How can a binder grip a surface that offers mostly small side chains, exposed backbone and scattered charges? That is the problem at this site on a BolA family transcriptional regulator from Alphaproteobacteria, where alanine-rich helices lie beside a short loop and an acidic tail.

Target sequence: MSAMAAAIETKLREAFAPQSLIVRDVSANHAGHAGARPGGQTHFEVEIACAAFNGLNRLAMHRAVMGQLDDEFAGTLHALNIKAKGVTED

Starting nanobody: QVQLAESGGGLVQPGGSLRLSCSASGGFGGIHSMGWYRQAPGKQRELVASIRLKGGDKTNYADSVKGRFTISRDNVEKRVYLEMNNLKPEDTAVYYCNAFVNGKVYWGQGTQVTVSS

Predicted starting complex, target first:
């Protein structure tokens, strides 16, 4: 796991305590594209499910995730694909 | 900025009951949802129960607590409760309240629940 992937995972687990979380470094798929750099760690996918997202639309969920990662975006993080959802409600 | 205060933890025998309480500074204004989470030593913090304050108090429970725990809110006292019944040693953990407000999650400092004979 890359240092950036670990940082993203730590931040999101501490913030949301999600029921599921997957962080993938997909930087290799974007070599030679805008924002790519030697050493990678620029393009990531996040799948996250948590109760805090129940009742939010996609934009609100994405903003919540993005808002936790300011330090990472100031570093090498260039692009983040987010698959976010809530959990089952009774 | 939201400050959360948990109370009601303690030591109880298996099969016993406790009620946890969580208050939020300024009451419920602007809070989308609140929840109870727990963390046992060496484990990650996990959802126990949540309540969606904006949208009719819809709830969600972890499978391990369904039928035993109930989350609710009290609009007079401005508190969210977790009623815990038929407690088991596996329920031993620090219990944290959280609140989701304007895209940010705020956490309380936690209250210890210990279930031991």
């Amino acid at each position: 796991m890359s240092a950036m992937a670990a940082a993203i995972e730590t931040k999101l687990r501490e913030a949301f305590a999600p029921q599921s979380l997957i962080v993938r470094d997909v930087s290799a798929n974007h070599a030679g594209h805008a924002g790519a750099r030697p050493g990678g760690q620029t393009h990531f996918e996040v799948e996250i499910a948590c109760a805090a997202f129940n009742g939010l639309n996609r934009l609100a969920m994405h903003r919540a995730v993005m808002g936790q990662l300011d330090d990472e975006f100031a570093g090498t993080l260039h692009a983040l694909n987010i698959k976010a959802k809530g959990v089952t409600e009774d | 900025q939201v400050q959360l205060a948990e109370s009601g933890g303690g030591l109880v025998q298996p099969g016993g009951s406790l009620r946890l309480s969580c208050s939020a500074s300024g009451g419920f204004g602007g809070i989308h949802s609140m929840g109870w989470y727990r963390q046992a030593p060496g484990k990650q913090r996990e959802l126990v129960a949540s309540i969606r304050l904006k949208g009719g108090d819809k709830t969600n429970y972890a499978d391990s607590v369904k039928g035993r725990f109930t989350i609710s809110r009290d609009n007079v006292e401005k508190r969210v409760y977790l009623e815990m019944n038929n407690l088991k040693p596996e329920d031993t953990a620090v219990y944290y309240c959280n609140a989701f407000v304007n895209g940010k999650v705020y956490w309380g400092q936690g209250t210890q629940v210990t279930v031991s004979s």

All structures and binding effects here are computed, and none has been tested experimentally. Numbering runs sequentially along each chain, with no antibody scheme. Substitutions are always in the binder, and each round starts from the current lead.

Round 1. Suppose the starting design acquires H to Y at position 32 in CDR1, plus R to H at 52 and T to Y at 59 in CDR2. Which way does binding move? H32 and T59 hydrogen-bond to the backbone of target N54 and D90 respectively, and R52 forms a salt bridge with target E89.

Result: Sharply downward, most likely. No reliable bound arrangement emerges. Lost polar contacts may contribute, but no single substitution can be blamed.

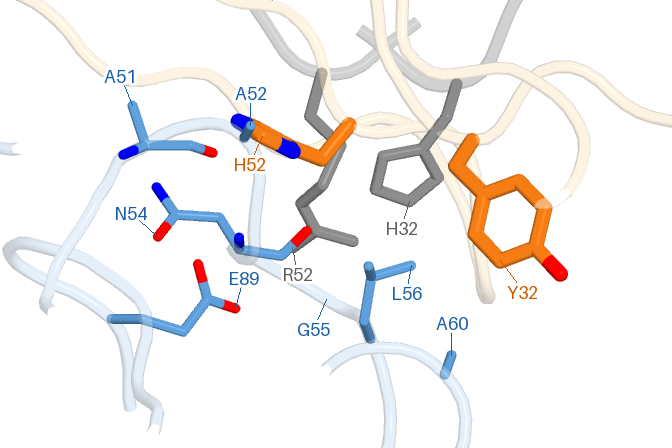
R to H at 52 and H to Y at 32, with old side chains gray, new ones orange and target residues, including N54, L56 and E89, blue. These views use one predicted model apiece and draw its polar contacts as dashes; the description keeps to bonds found in a majority of the models.

Round 2. Can you tell whether S to R at position 33 in CDR1, with F to Y at 100 and V to I at 105 in CDR3, improves affinity? S33 grazes target A52, F100 rests against target A52, L56 and A64, and V105 meets target F16.

Result: No, predicted affinity drops steeply. The binder cannot be placed with confidence, so contacts offer no explanation.

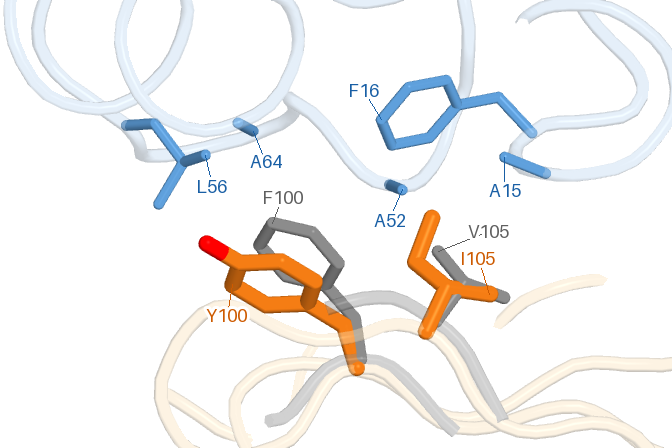
F to Y at 100 and V to I at 105, overlaid on the earlier pose near target F16, A52 and L56.

Round 3. Does R to Y at position 52, with T to I at 59 and V to A at 105, strengthen binding? The original residues contact target E89, D90 and F16, respectively.

Result: No, modelled binding gets much weaker, with no dependable complex. Giving up a salt bridge and nonpolar bulk together may be too costly.

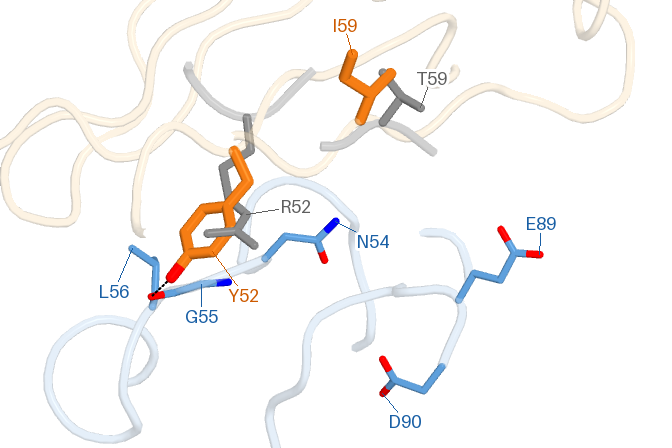
R to Y at 52 and T to I at 59, near target N54, E89 and D90.

Round 4. Does combining S to R at position 50 in CDR2, R to Q at 52 and F to W at 100 hurt or help? S50 brushes target A51, R52 pairs with target E89, and F100 covers the nonpolar patch around target L56.

Result: It hurts badly in the prediction. No convincing complex forms, and the cause is unresolved.

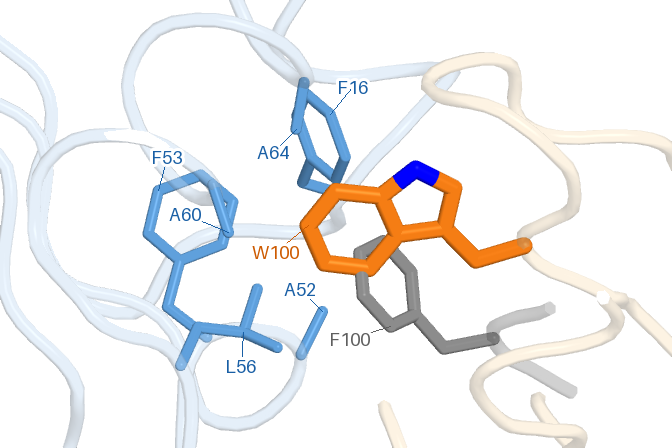
F to W at 100, near target A52, L56 and A64.

Round 5. If the current lead acquires only S to R at position 50, where serine scarcely reaches target A51, where does binding go?

Result: Upward, most likely. R50 lies against target A51 and A52, suggesting that its long side chain spans a gap. Binder K66 also gains a salt bridge with target D90, although some framework packing is lost. This becomes the current lead.

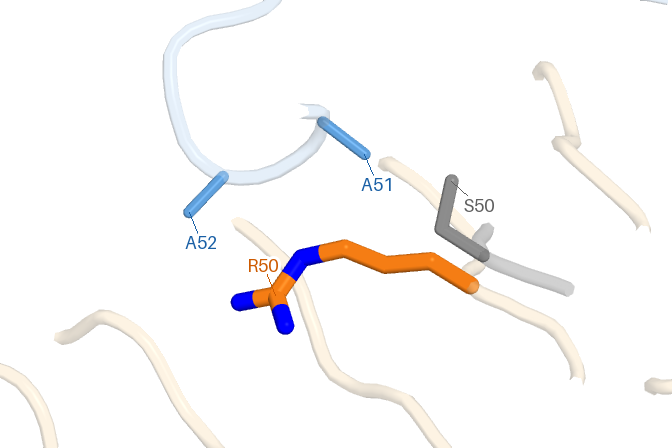
S to R at 50, beside target A51 and A52.

Round 6. Can you tell whether S to G at position 33, F to G at 100 and G to Y at 103 in CDR3 improve affinity? F100 contacts target L56 and A64, while S33 and G103 only skim target A52 and A64, respectively.

Result: No, computed affinity falls sharply. Y103 reaches target A60, R63 and A64, but neither new glycine holds a contact, and binder H32 loses its hydrogen bond. The glycines may remove packing and loosen the loops.

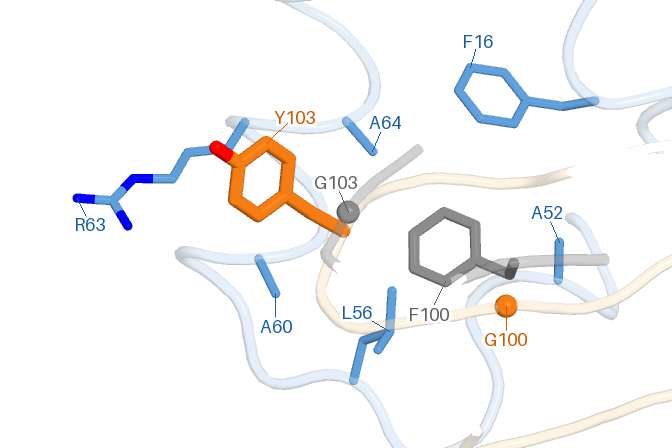
G to Y at 103 and F to G at 100, near target L56, A60, R63 and A64.

Round 7. Do F to T at position 100, N to R at 102 and G to W at 103 strengthen binding? Within CDR3, F100 touches target L56 and A64, N102 has no lasting contact, and G103 grazes target A64.

Result: Yes, predicted binding strengthens. T100 hydrogen-bonds to the backbone of target A52 and still touches L56. W103 covers target A60, R63 and A64, while R102 makes only glancing contact. A broad ring plausibly suits this helix because alanines leave its surface accessible, though no substitution is isolated. All three enter the current lead.

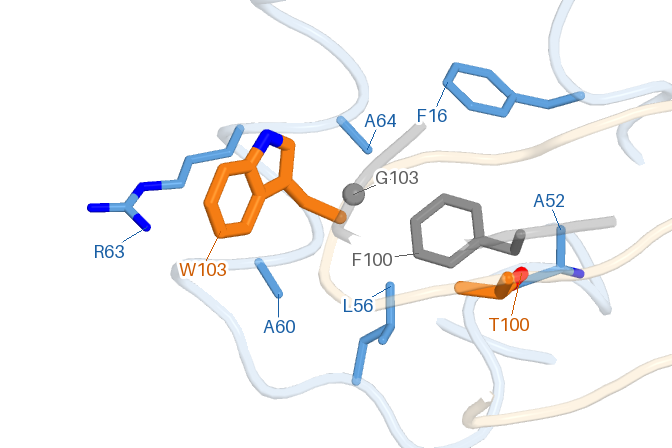
F to T at 100 and G to W at 103, near target A52, L56, R63 and A64.

Round 8. Does H to I at position 32 hurt or help? In the current lead, H32 leans on target L56.

Result: Neither, by prediction. I32 contacts target G55 and L56, so a nonpolar side chain seems adequate against this loop. The substitution is not kept.

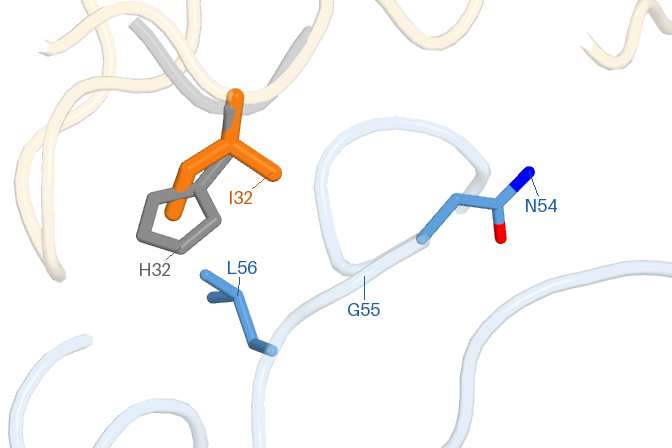
H to I at 32, beside target N54, G55 and L56.

Round 9. Suppose the current lead takes H to I at position 32, R to S at 50 and K to R at 58 in CDR2. Which way does binding move? H32 touches target L56, R50 contacts target A52 and hydrogen-bonds to the A51 backbone, and K58 lies along target E89.

Result: Probably nowhere. S50 gives up most of its contact, but R58 hydrogen-bonds to the backbone of target D90, and the framework regains packing against target A17 and Q19. These changes may cancel out. The current lead stays.

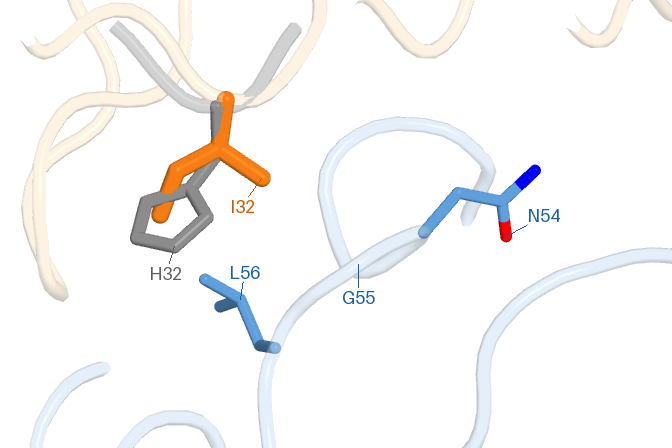
H to I at 32, with target N54, G55 and L56.

Round 10. Can you tell whether H to I at position 32, R to S at 50 and R to Q at 52 improve affinity? H32 meets target L56, R50 meets target A51 and A52, and R52 touches target G55 and pairs with E89.

Result: Yes, predicted affinity improves despite the lost salt bridge. Q52 settles against target N54 and G55, and I32 against G55 and L56. Framework R45 and L47 regain packing, and binder Y61 makes a backbone hydrogen bond to target D90. Shedding two long arginines may let the binder seat better. All three substitutions carry forward.

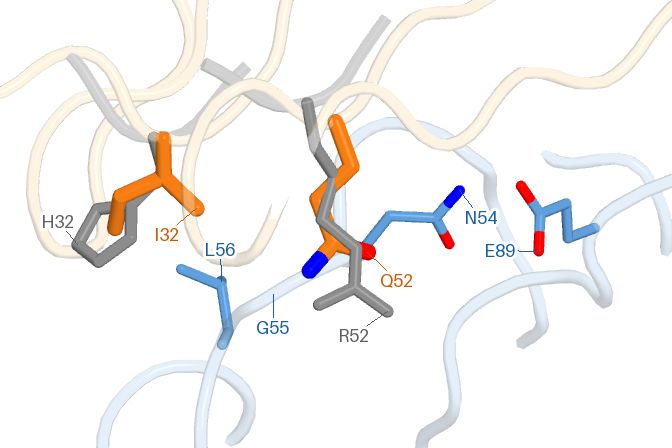
R to Q at 52 and H to I at 32, near target N54, G55, L56 and E89.

Round 11. Does K to Y at position 58, where lysine lies against target E89, strengthen binding?

Result: No, modelled binding gets far weaker, and the binder's placement becomes uncertain. The acidic tail probably prefers a flexible, positive side chain to a neutral ring.

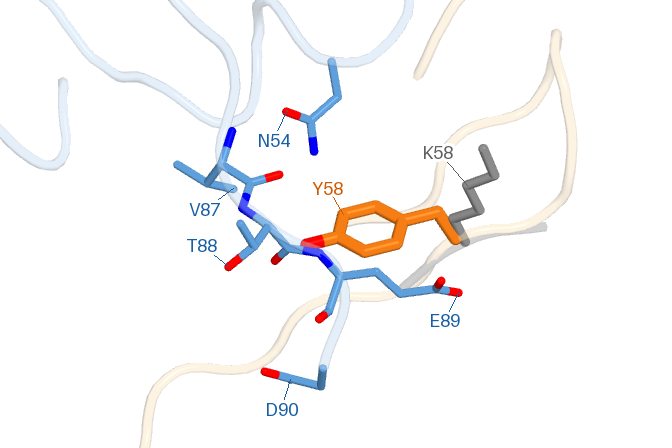
K to Y at 58, overlaid on the earlier pose near target T88, E89 and D90.

Round 12. Do I to Y at position 32, Q to T at 52 and V to W at 105 hurt or help? I32 and Q52 flank target G55, and V105 contacts target F16 and A52.

Result: They hurt greatly in the prediction. Two larger rings could crowd the interface, but without a reliable complex that remains a guess.

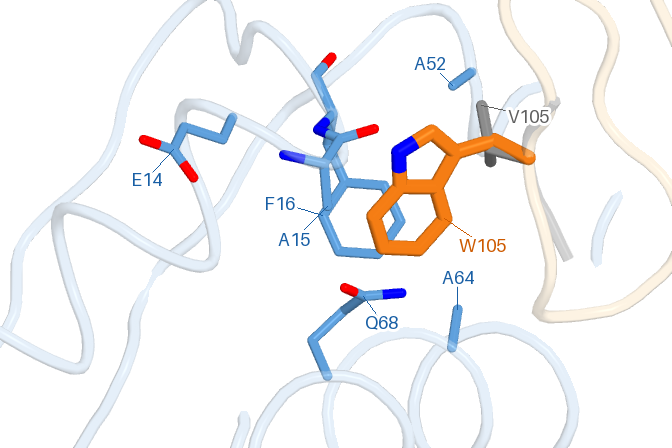
V to W at 105, overlaid on the earlier pose near target F16, A52 and A64.

Round 13. With S to P at position 33, S to D at 50 and K to R at 54 in CDR2, where does binding go? Both serines lightly touch target A51 and N54, and binder K54 skims target G55.

Result: Far downward, most likely, with no trustworthy pose. Proline might distort CDR1, or aspartate might bury an unpaired charge.

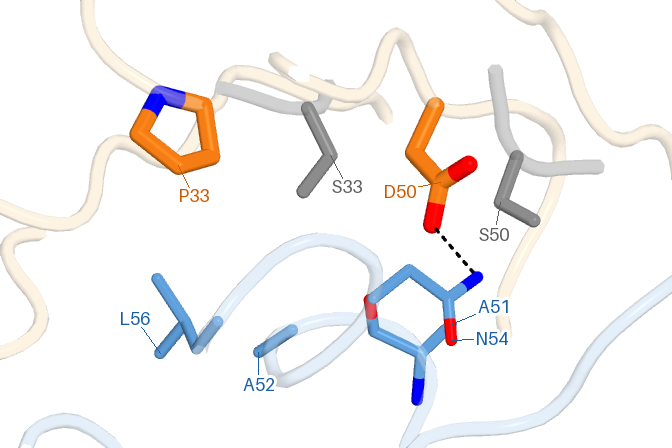
S to D at 50 and S to P at 33, near target A51, A52 and N54.

Round 14. Can you tell whether T to Y at position 100 improves affinity? T100 hydrogen-bonds to the backbone of target A52 and touches L56.

Result: No, expected affinity drops steeply, and no clear binding mode remains. Tyrosine probably carries its hydroxyl too far out to replace threonine's, and its ring may crowd binder W103.

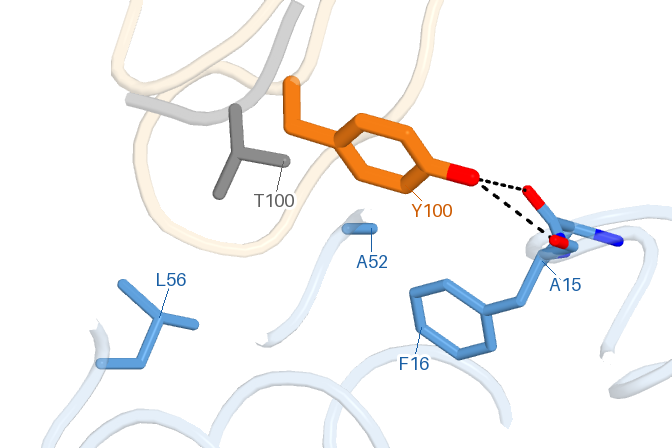
T to Y at 100, near target F16, A52 and L56.

Round 15. Do D to V at position 57 and K to R at 58 in CDR2, plus N to R at 98 in CDR3, strengthen binding? D57 grazes target E89, K58 rests on it, and N98 brushes target A52.

Result: No, predicted binding gets much weaker, with no settled complex. R58 is tolerated in round 9, so suspicion falls on the other two.

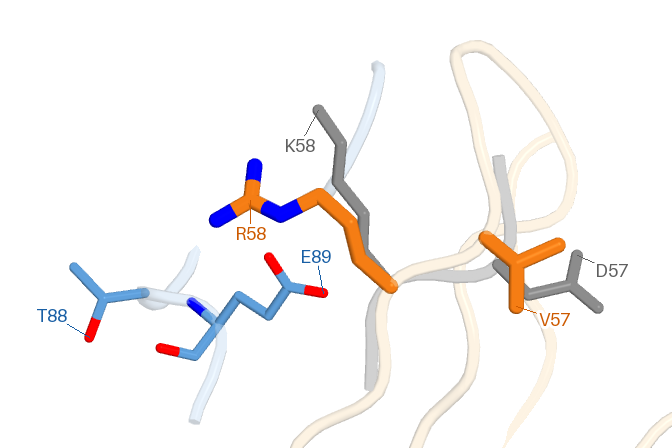
K to R at 58 and D to V at 57, overlaid on the earlier pose near target T88 and E89.

Round 16. Does W to Y at position 103 hurt or help? W103 covers target A60, R63 and A64.

Result: Neither, as modelled. Y103 covers the same residues, suggesting that either aromatic face serves. The current lead keeps W103.

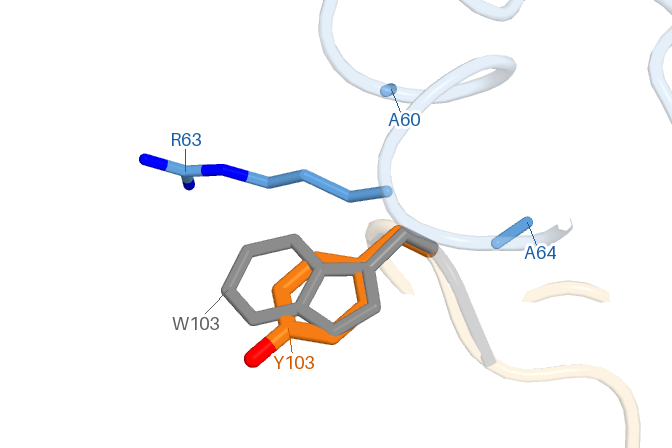
W to Y at 103, against target A60, R63 and A64.

Round 17. If CDR2 acquires S to G at position 50, Q to E at 52 and T to K at 59, which way does binding move? S50 skims target A51 and N54, Q52 contacts target N54 and G55, and T59 hydrogen-bonds to target D90.

Result: It probably stays flat. G50 has no steady contact, E52 still meets target N54, and K59 keeps the bond to D90, presumably because it joins backbone to backbone. Nothing is carried forward.

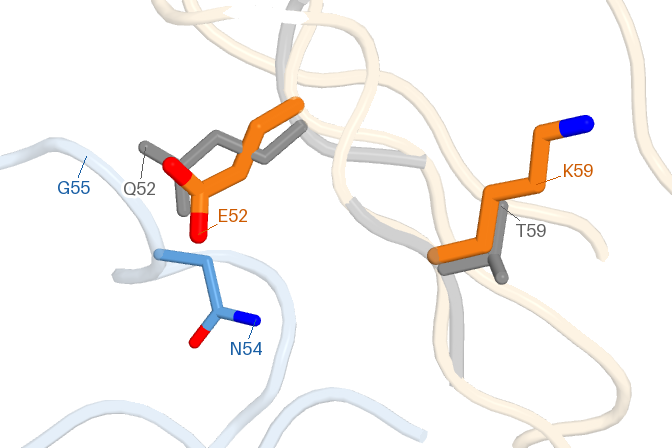
Q to E at 52 and T to K at 59, with target N54 and G55.

Round 18. Can you tell whether I to H at position 32, T to F at 100 and W to Y at 103 improve affinity? I32 touches target G55 and L56, T100 bonds to target A52, and W103 covers the target helix around R63.

Result: No, predicted affinity falls sharply. H32 and Y103 gain hydrogen bonds to target N54 and R63, respectively, but F100 packs without threonine's bond, and binder Q52 and K58 lose their contacts. Since Y103 alone is neutral, rings at both 100 and 103 may shift the binder, though H32 could also contribute.

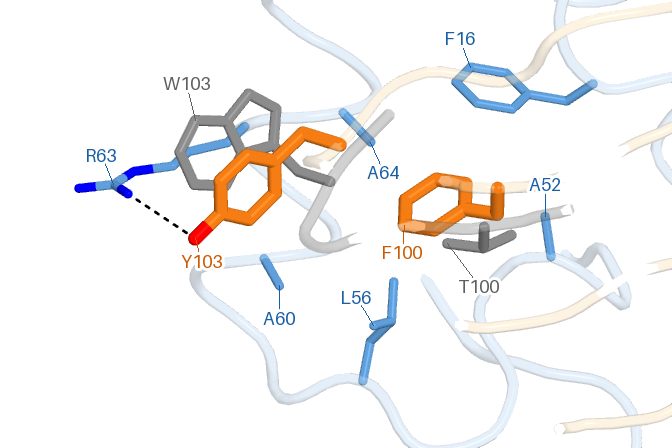
W to Y at 103 and T to F at 100, near target A52, L56, R63 and A64.

The best design comes from round 10 and is predicted to bind far better than the start. It differs by I32, Q52, T100, R102 and W103, with position 50 back to serine.

Final sequence: QVQLAESGGGLVQPGGSLRLSCSASGGFGGIISMGWYRQAPGKQRELVASIQLKGGDKTNYADSVKGRFTISRDNVEKRVYLEMNNLKPEDTAVYYCNATVRWKVYWGQGTQVTVSS

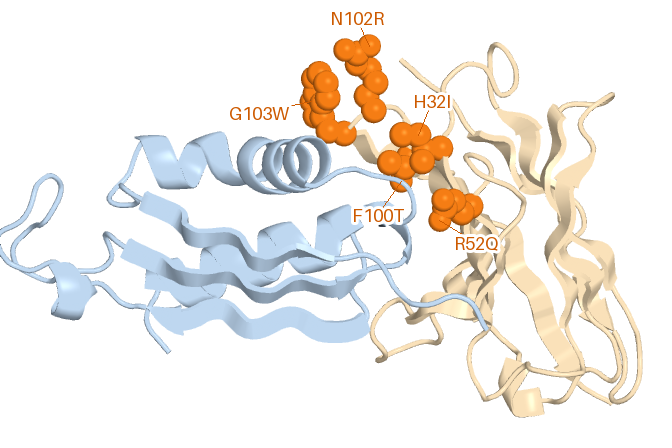
The whole final complex, with the target pale blue, the binder pale orange and side chains that differ from the start as orange spheres.

The predictions favor an aromatic residue at binder position 103 against target A60, R63 and A64, paired with a small hydrogen-bonding residue at 100 for the A52 backbone. Along the target loop from N54 to L56, they favor medium-sized side chains such as binder I32 and Q52, with a small residue at 50 in that setting. The acidic tail suits flexible, positive residues at binder 58 and 66, supported by backbone-mediated hydrogen bonds from positions 59 to 61. Binder V105 and framework Y37, R45, L47 and W107 complete the interface around target F16, A17 and Q19.

The clearest things to avoid, by prediction, are tyrosine at binder 58 or 100. Rings at both 100 and 103, glycine at 100 and tryptophan at 105 also look risky, although that evidence comes only from combined substitutions.